Designing a minibinder against a DNA methylase domain

The target is a DNA methylase N-4/N-6 domain-containing protein.

Target sequence: MNKAFEIEVIGMGNNITGYPGAFTPVVNKIILSVLNYESKVLHLFSGVSYIGDERVDIERPEATKREDIIKFIENDKRKWDFVILDPPYEIKQKSKLEEYGRASSVAADVILRRKLVDYFNKYTENILWLDMCAPMPKNFKRVKLWFLFPGGYHTIRVLSWLKRTSQEVFEFN

Starting binder: EKETFEDLFGEELDDASDDSAEDIEEELKELFPDQDFEVGAVGNVLFILFGGNPYRFTIDDWDR

Backbone model:
Amino acid sequence: MNKAFEIEVIGMGNNITGYPGAFTPVVNKIILSVLNYESKVLHLFSGVSYIGDERVDIERPEATKREDIIKFIENDKRKWDFVILDPPYEIKQKSKLEEYGRASSVAADVILRRKLVDYFNKYTENILWLDMCAPMPKNFKRVKLWFLFPGGYHTIRVLSWLKRTSQEVFEFN
Amino acid sequence: EKETFEDLFGEELDDASDDSAEDIEEELKELFPDQDFEVGAVGNVLFILFGGNPYRFTIDDWDR
Repeated sequence: MNKAFEIEVIGMGNNITGYPGAFTPVVNKIILSVLNYESKVLHLFSGVSYIGDERVDIERPEATKREDIIKFIENDKRKWDFVILDPPYEIKQKSKLEEYGRASSVAADVILRRKLVDYFNKYTENILWLDMCAPMPKNFKRVKLWFLFPGGYHTIRVLSWLKRTSQEVFEFN
Repeated sequence: EKETFEDLFGEELDDASDDSAEDIEEELKELFPDQDFEVGAVGNVLFILFGGNPYRFTIDDWDR
């Protein structure tokens, strides 16, 4: 029995910040347990979070850069040990089947996804991706998944720890 | 009365699952063999019933 990556199931807990979509104490604890004090950390869509040496958000004053994510990644050429992202998304559900959640998030936006993945492939060693799906960009492998159950709602979140593989193939199409 | 896993997902669970989804399904079953936790997979989608709540989510492997 070979396990390619680790899996954990955890209750997500309550959002204590009042800001929609903010990390819960459980999620903060998990992220901080993966990071170390020497890591260079970029946090995209950072919201009210103070995790990350650079924190990019279009509106929040807690960010170090108040800027559109696409514009930021077009100009940023620094290398990061970790990039953290919890992209915004909208889900409208009216039936039990629709309430099971959709497989989509910002990861389903092909244009944004492609630009982010191109950026990750050039500048990022590890990704911590919180979403309603478990994405794995090309040239990354799963290290661990955390299944985060919110209780009372049908929508779960999955935190994916992805690490760059050593055998990248560059494509310029 | 609660809906069962079969009531919620039975019609969708009639096809094969991708390797990644199958691996994750097997690991989840090993983690929770004796709890109110049921899981199945079709294609790249996992279906979960946990604590009376139904869930679904996608395993999105872009290298395949």

Every structure and outcome here is a computer model's prediction, with nothing measured in a laboratory.

Relative to the starting design, our baseline, is E27Q + L31F + Y55F a tighter or a looser binder?

Prediction: Looser. On the binder, Glu27 forms a salt bridge with target Lys3, Leu31 touches target Ile7, and Tyr55 lies against target Phe149, His154 and Ile156. The variant cannot be placed reliably, so the lost charge, added bulk and missing hydroxyl all remain suspects.

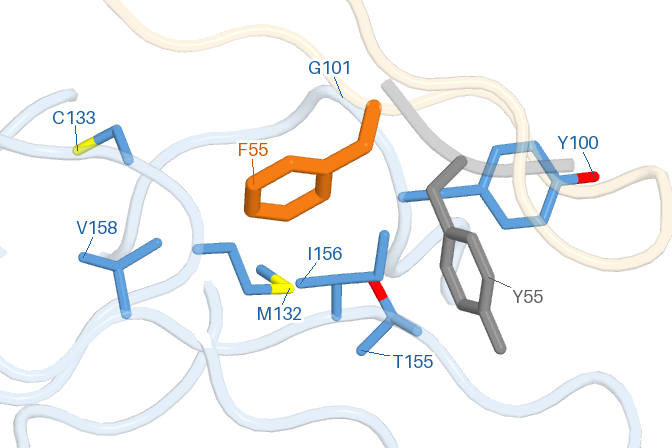
Y55F near target Tyr100, Met132 and Ile156, with the old side chain gray, the new one orange and target residues blue. Throughout, dashed lines are the polar contacts of just the one model drawn; a bond that most other predictions lack is treated as absent in the text.

Does E12W + R56F gain affinity?

Prediction: No, it reduces affinity. Binder Glu12 has no steady partner, while Arg56 rests against target Tyr100. Phenylalanine might seem a natural neighbor for tyrosine, yet no dependable binding arrangement emerges.

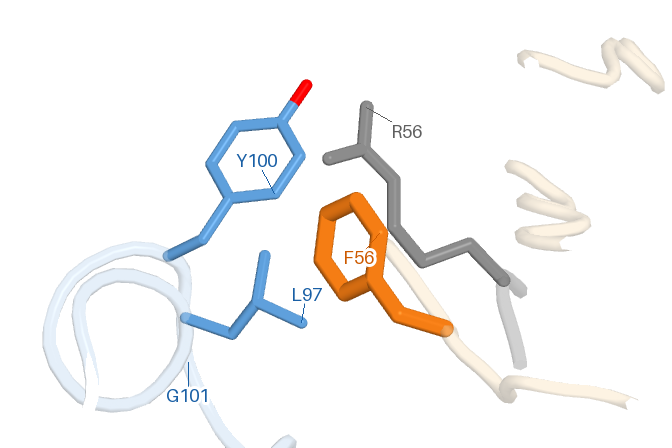
R56F beside target Leu97, Tyr100 and Gly101.

Is binding impaired by E3D + R56V?

Prediction: Yes, impaired. Both mutations shorten a contacting side chain: binder Glu3 pairs with target Lys96, and Arg56 reaches target Tyr100. Lost reach could matter, though the variant's placement is too uncertain to tell.

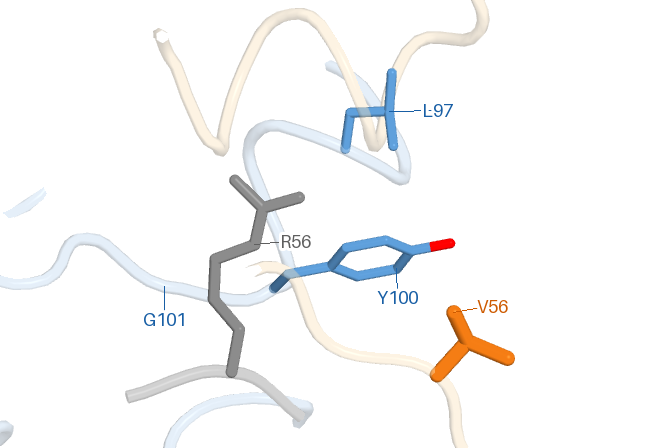
R56V overlaid on the earlier pose, near target Leu97 and Tyr100.

Does I24K + R56H + W62Y bind more tightly or more loosely than the baseline?

Prediction: More loosely, with no trustworthy pose. Besides changing Arg56, this shrinks binder Trp62, which spreads across target Arg113, Val117, Trp129 and Pro135. It also puts a charge where Ile24 meets target Phe5, Ile7, Leu145 and Phe147, a greasy patch likely to disfavor lysine.

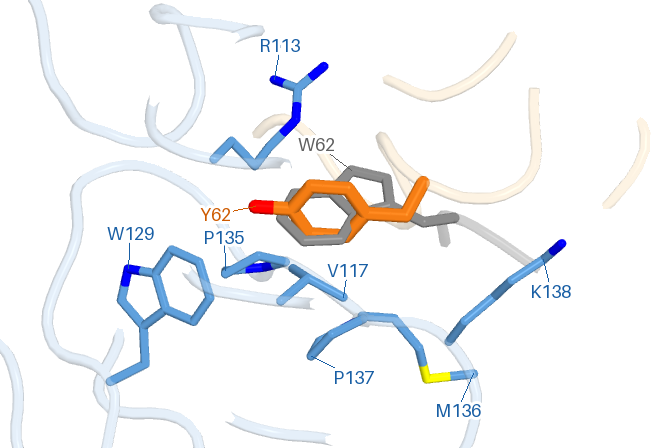
W62Y among target Arg113, Val117, Trp129 and Pro135.

Is F32L + R56D a gain-of-affinity change?

Prediction: No, affinity falls. The binder gives up the Phe32 ring that touches target Val9 and reverses a charge beside target Tyr100. The model cannot settle on a complex, leaving the cause open.

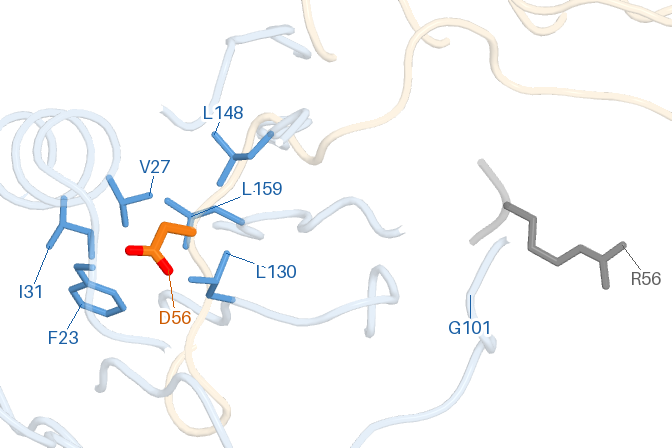
R56D overlaid on the earlier pose, with target Phe23, Val27 and Leu130 drawn.

Does E3L + D60T impair binding?

Prediction: Yes, it does. The charges removed make salt bridges, binder Glu3 with target Lys96 and binder Asp60 with target Arg113. Their loss is a tempting explanation, but there is no reliable structure to check it against.

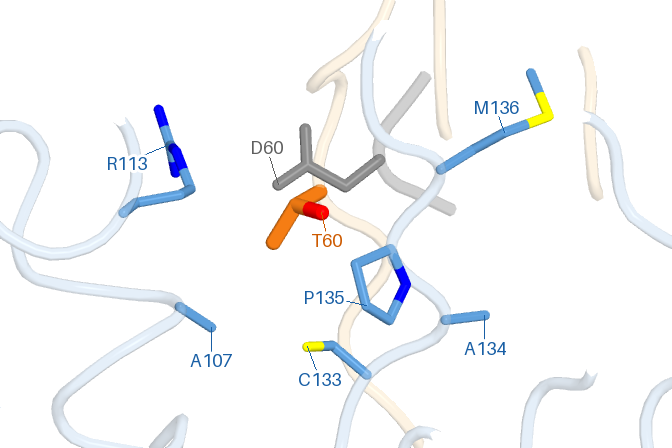
D60T near target Arg113, Ala134 and Met136.

Is L8K + E30Q + I59L tighter or looser than the baseline?

Prediction: Neither; affinity is about the same. Binder positions 8 and 30 contribute little before or after. Where Ile59 only grazed the target, Leu59 reaches target Phe5 and hydrogen-bonds to Arg142 through its backbone. The binder also shifts, parting Ile24 from target Phe5, so gains may offset losses. The baseline stays.

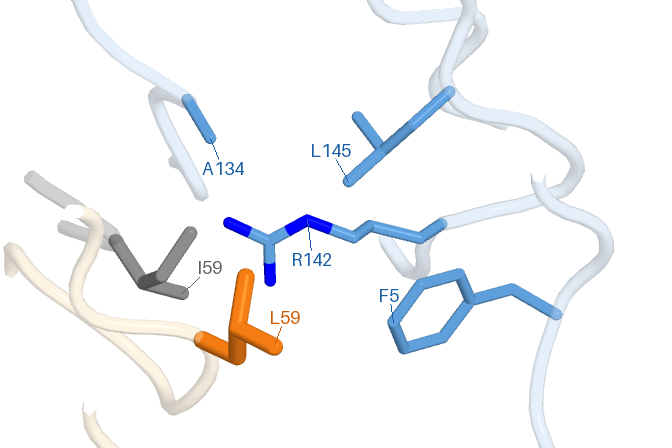
I59L near target Phe5, Ala134 and Arg142.

Does V45I + F57V + D60I gain affinity?

Prediction: Yes, affinity improves. Binder Ile45 reaches target Tyr100, which valine did not. Val57 keeps phenylalanine's contacts with target Phe147, Ile156 and Val158 and adds Cys133. Ile60 gives up the salt bridge to target Arg113 but touches Cys133 and retains the backbone hydrogen bonds to Ala134 and Met136. Branched hydrophobic residues favor strands, which may help here. All three mutations enter the baseline.

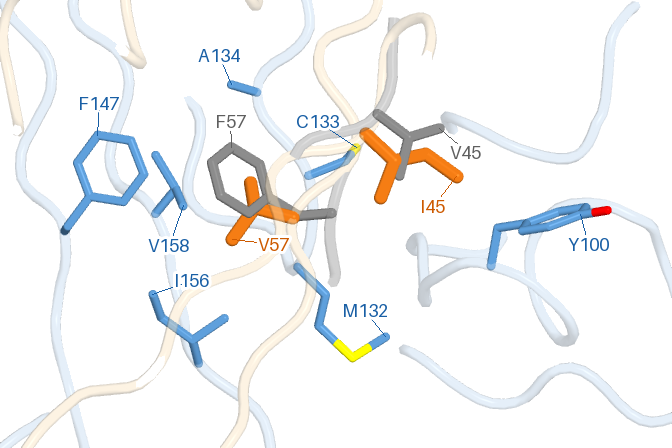
F57V and V45I with target Tyr100, Cys133, Phe147 and Ile156.

Is binding impaired by I48S + Y55I + R64K?

Prediction: Yes, severely, and the pose becomes uncertain. Binder Arg64 has no steady contact, but Ile48 covers target Phe147 and Phe149, and Tyr55 now touches Phe149 while hydrogen-bonding to the target backbone at Gly151 and Gly152. Serine offers little hydrophobic surface, and isoleucine has no hydroxyl; either could be costly.

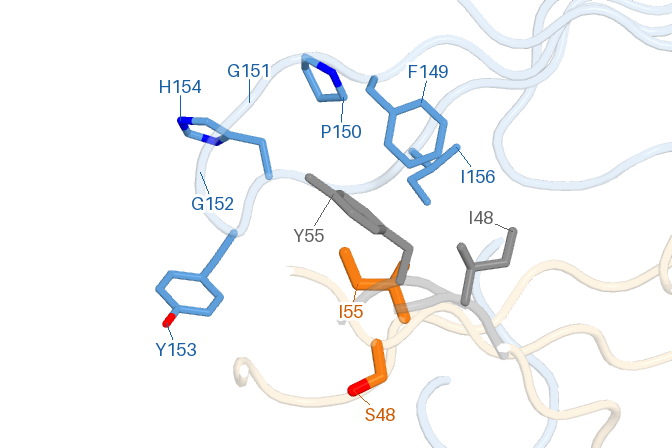
Y55I and I48S near target Phe149, Gly151 and Gly152.

Is E27S + L46H + F50Y + P54I a tighter or a looser binder than the baseline?

Prediction: Much looser. Binder Glu27 pairs with target Lys3, while Leu46, Phe50 and Pro54 meet target Phe147, Phe149 and Tyr153, respectively. Adding polar groups against those phenylalanines may hurt, but without a credible complex no single mutation can be blamed.

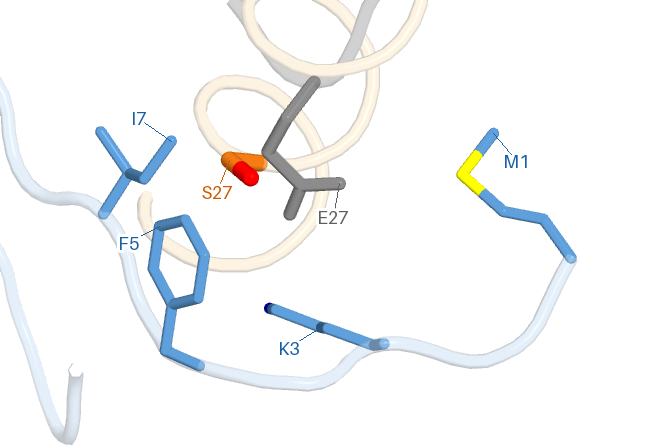
E27S overlaid on the earlier pose, near target Lys3 and Ile7.

Is L28M + N53Q + V57M + T58F a gain-of-affinity change?

Prediction: No, it reduces affinity. Binder Met28 adds target Ile7, Gln53 stays against target Gly152, and Phe58 reaches target Tyr100 through Arg102. However, Met57 misses target Cys133, and Tyr55 loses its hydrogen bond to Gly152. Larger side chains may find new neighbors while disturbing a better fit.

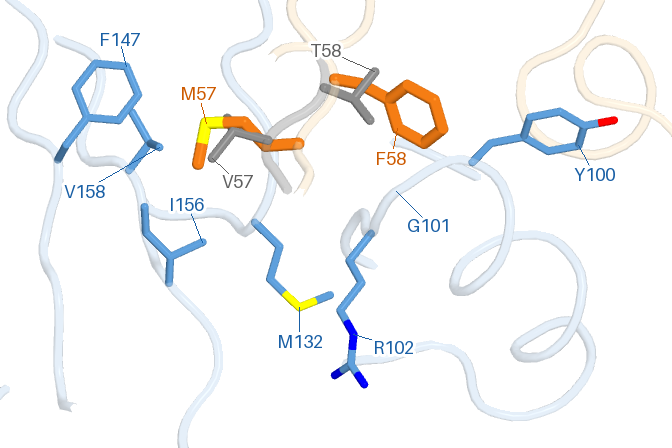
V57M and T58F with target Tyr100, Arg102, Phe147 and Ile156.

Does E3L + E26R impair binding?

Prediction: No, it is roughly preserved. Binder Glu3 has no steady partner in this baseline, and position 26 has none in either form. Leu3 touches target Lys96 and Leu97, and Leu8 reaches target Tyr100, but these additions bring no clear benefit and the baseline stays.

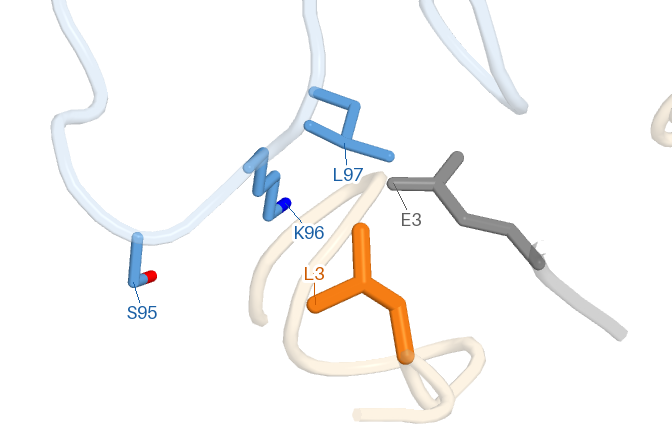
E3L near target Lys96 and Leu97, with the old binder overlaid on the new pose.

Does L28S + P54M + I60K + R64A bind more tightly or more loosely than the baseline?

Prediction: Far more loosely, with no dependable placement. Binder Leu28, Pro54 and Ile60 touch target Phe147, Tyr153 and Cys133, respectively, while Arg64 is unengaged. Serine plausibly uncovers hydrophobic surface, and Lys60 might be repelled by nearby target Arg113.

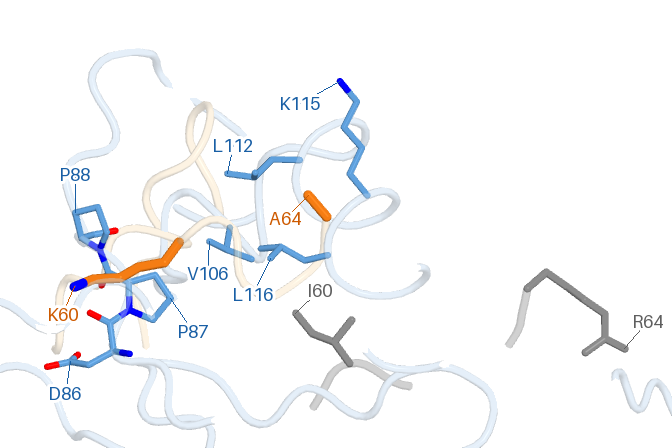
I60K and R64A overlaid on the earlier pose, with target Asp86, Leu112 and Lys115 drawn.

Does I24V + R56H gain affinity?

Prediction: No, affinity drops. Binder His56 keeps arginine's contact with target Tyr100 and adds a hydrogen bond to its backbone. The shorter Val24 still touches target Phe5, Ile7 and Phe147 but loses Leu145. That loss may outweigh the new bond, although every variant replacing Arg56 has also fared worse.

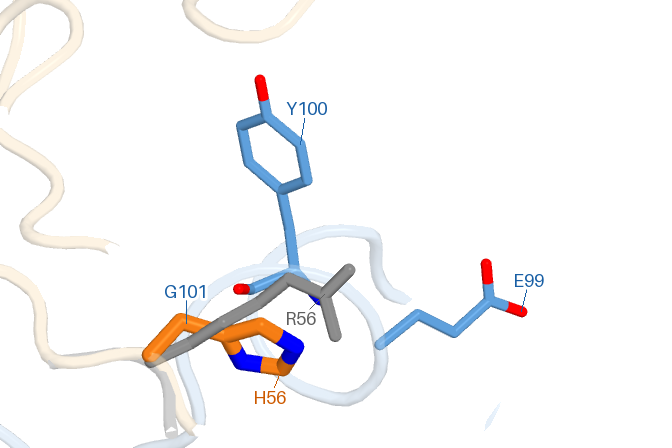
R56H beside target Glu99, Tyr100 and Gly101.

Is binding impaired by F50I + Y55L + I60H + D61Y?

Prediction: Yes, greatly. The binder loses the rings of Phe50 and Tyr55 around target Phe149, the aliphatic Ile60 beside target Cys133, and the charge pairing Asp61 with target Arg142. No convincing complex remains to show which matters most.

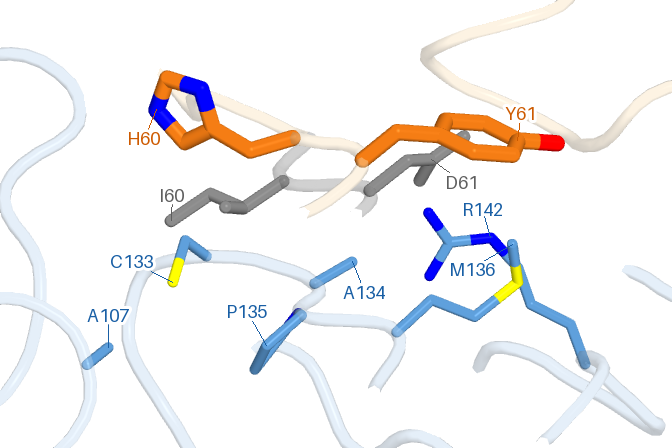
I60H and D61Y near target Cys133, Met136 and Arg142.

Is Y55V + W62Y tighter or looser than the baseline?

Prediction: Much looser, and its position is unresolved. Valine cannot reproduce binder Tyr55's side-chain hydrogen bonding to the target's glycine loop, and tyrosine offers less surface than Trp62 to target Arg113, Val117, Pro135 and Pro137. Every variant lacking Tyr55 has fared worse, though always with other mutations present.

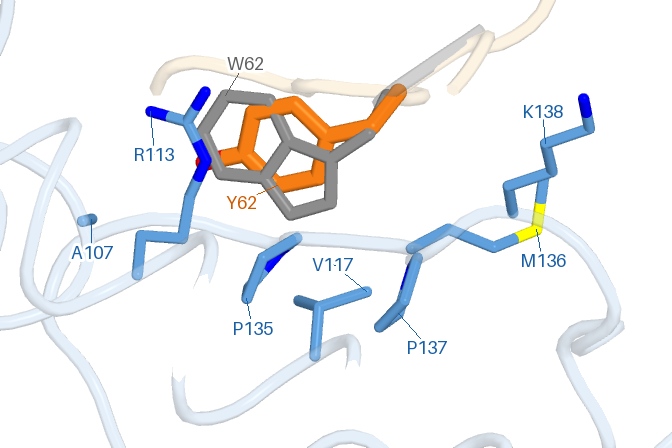
W62Y near target Arg113, Val117 and Pro137.

Is E11M + L31K + F32Y + W62D a gain-of-affinity change?

Prediction: Yes, affinity improves. Binder position 11 remains unengaged, but Lys31 and Tyr32 turn hydrophobic contacts into opportunities for hydrogen bonds, reaching the target backbone at Ile7 and Val9, respectively. Asp62 gives up tryptophan's broad coverage, forms a salt bridge with target Arg113 and keeps the backbone bond to Met136. A large ring is therefore dispensable here, perhaps because charge pairing compensates. This becomes the baseline.

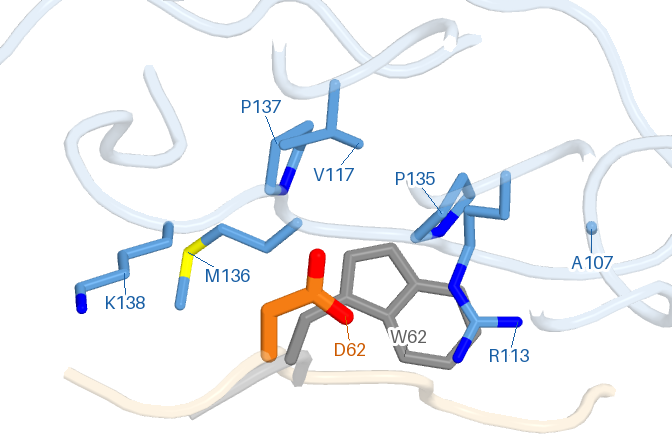
W62D with target Arg113, Met136, Pro137 and Lys138.

Does S20I + L49D impair binding?

Prediction: Not at all; it is enhanced. Binder Ser20 only brushed target Arg142, whereas Ile20 settles against target Phe5, Ile7 and Phe147. The pose shifts, and Ile24 cedes much of that patch. Position 49 makes no steady contact either way, so the new hydrophobic side chain is the likelier cause. Both mutations carry forward.

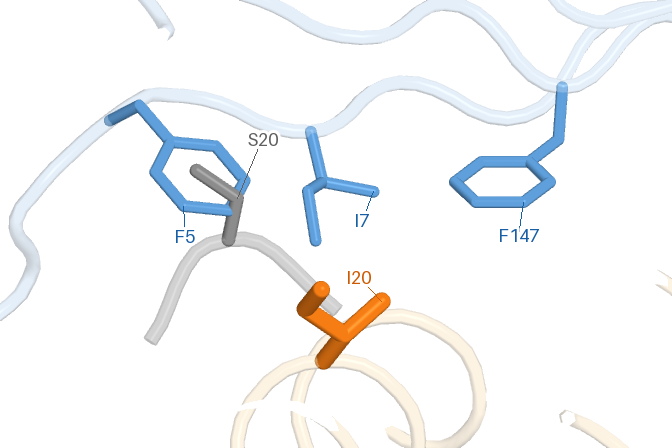
S20I against target Phe5, Ile7 and Phe147, with the old binder overlaid on the new pose.

Relative to the baseline, is A16L + D19E a tighter or a looser binder?

Prediction: Tighter. Neither binder position had a steady partner. Now Leu16 reaches target Lys3 and Phe5, and Glu19 hydrogen-bonds to the target backbone at Asn2 and Lys3. The longer side chains seem to extend the helix's grip toward the target's N-terminus. Binder Asp61 also regains its salt bridge with target Arg142, while the binder's own Phe5 loses contact. Both mutations are kept.

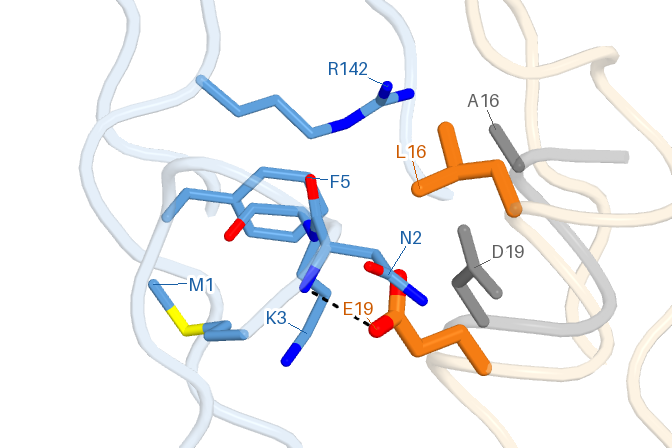
D19E and A16L near target Asn2, Lys3 and Phe5.

That variant is the best overall, with a confidently modelled interface and far better predicted binding than the start. It carries E11M + A16L + D19E + S20I + L31K + F32Y + V45I + L49D + F57V + D60I + W62D.

Final binder: EKETFEDLFGMELDDLSDEIAEDIEEELKEKYPDQDFEVGAVGNILFIDFGGNPYRVTIIDDDR

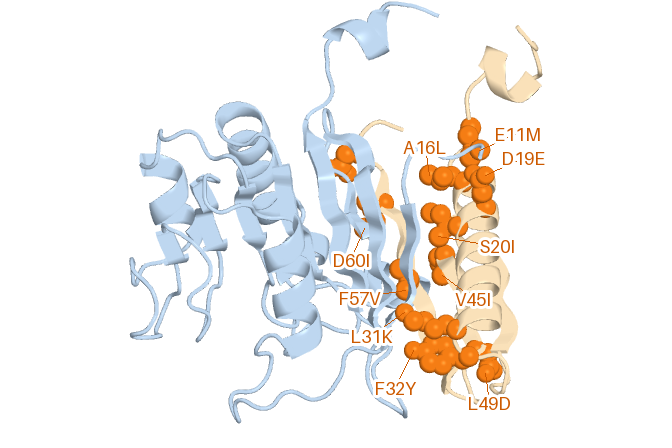
The final complex, with the target pale blue, the binder pale orange and mutated side chains as orange spheres.

What does this target want? The predictions favor hydrophobic cover over target Phe5, Ile7, Phe147 and Phe149, supplied by the binder's helical Leu16, Ile20, Ile24 and Leu28 and its strand residues Leu46, Ile48 and Phe50. They favor Tyr55 against the target's glycine loop, and branched aliphatic residues at binder positions 57 and 60 by target Cys133 and at 45 by target Tyr100. Backbone hydrogen bonds from binder residues 58, 60 and 62 secure target Ala134 and Met136.

At the edges, they favor polar side chains with suitable reach: binder Glu19 and Lys31 for the target's backbone, Asp23 for target Lys3 and Asp61 for target Arg142. Aspartate is accommodated at binder position 62, although its bridge to target Arg113 is absent from the final model.

The predictions disfavor polar or smaller residues in the hydrophobic center, replacing binder Tyr55 or Arg56, and adding bulk at positions 57 and 58 together. Since mutations always came in groups, these preferences are inferences about combinations, and each position still needs its own test.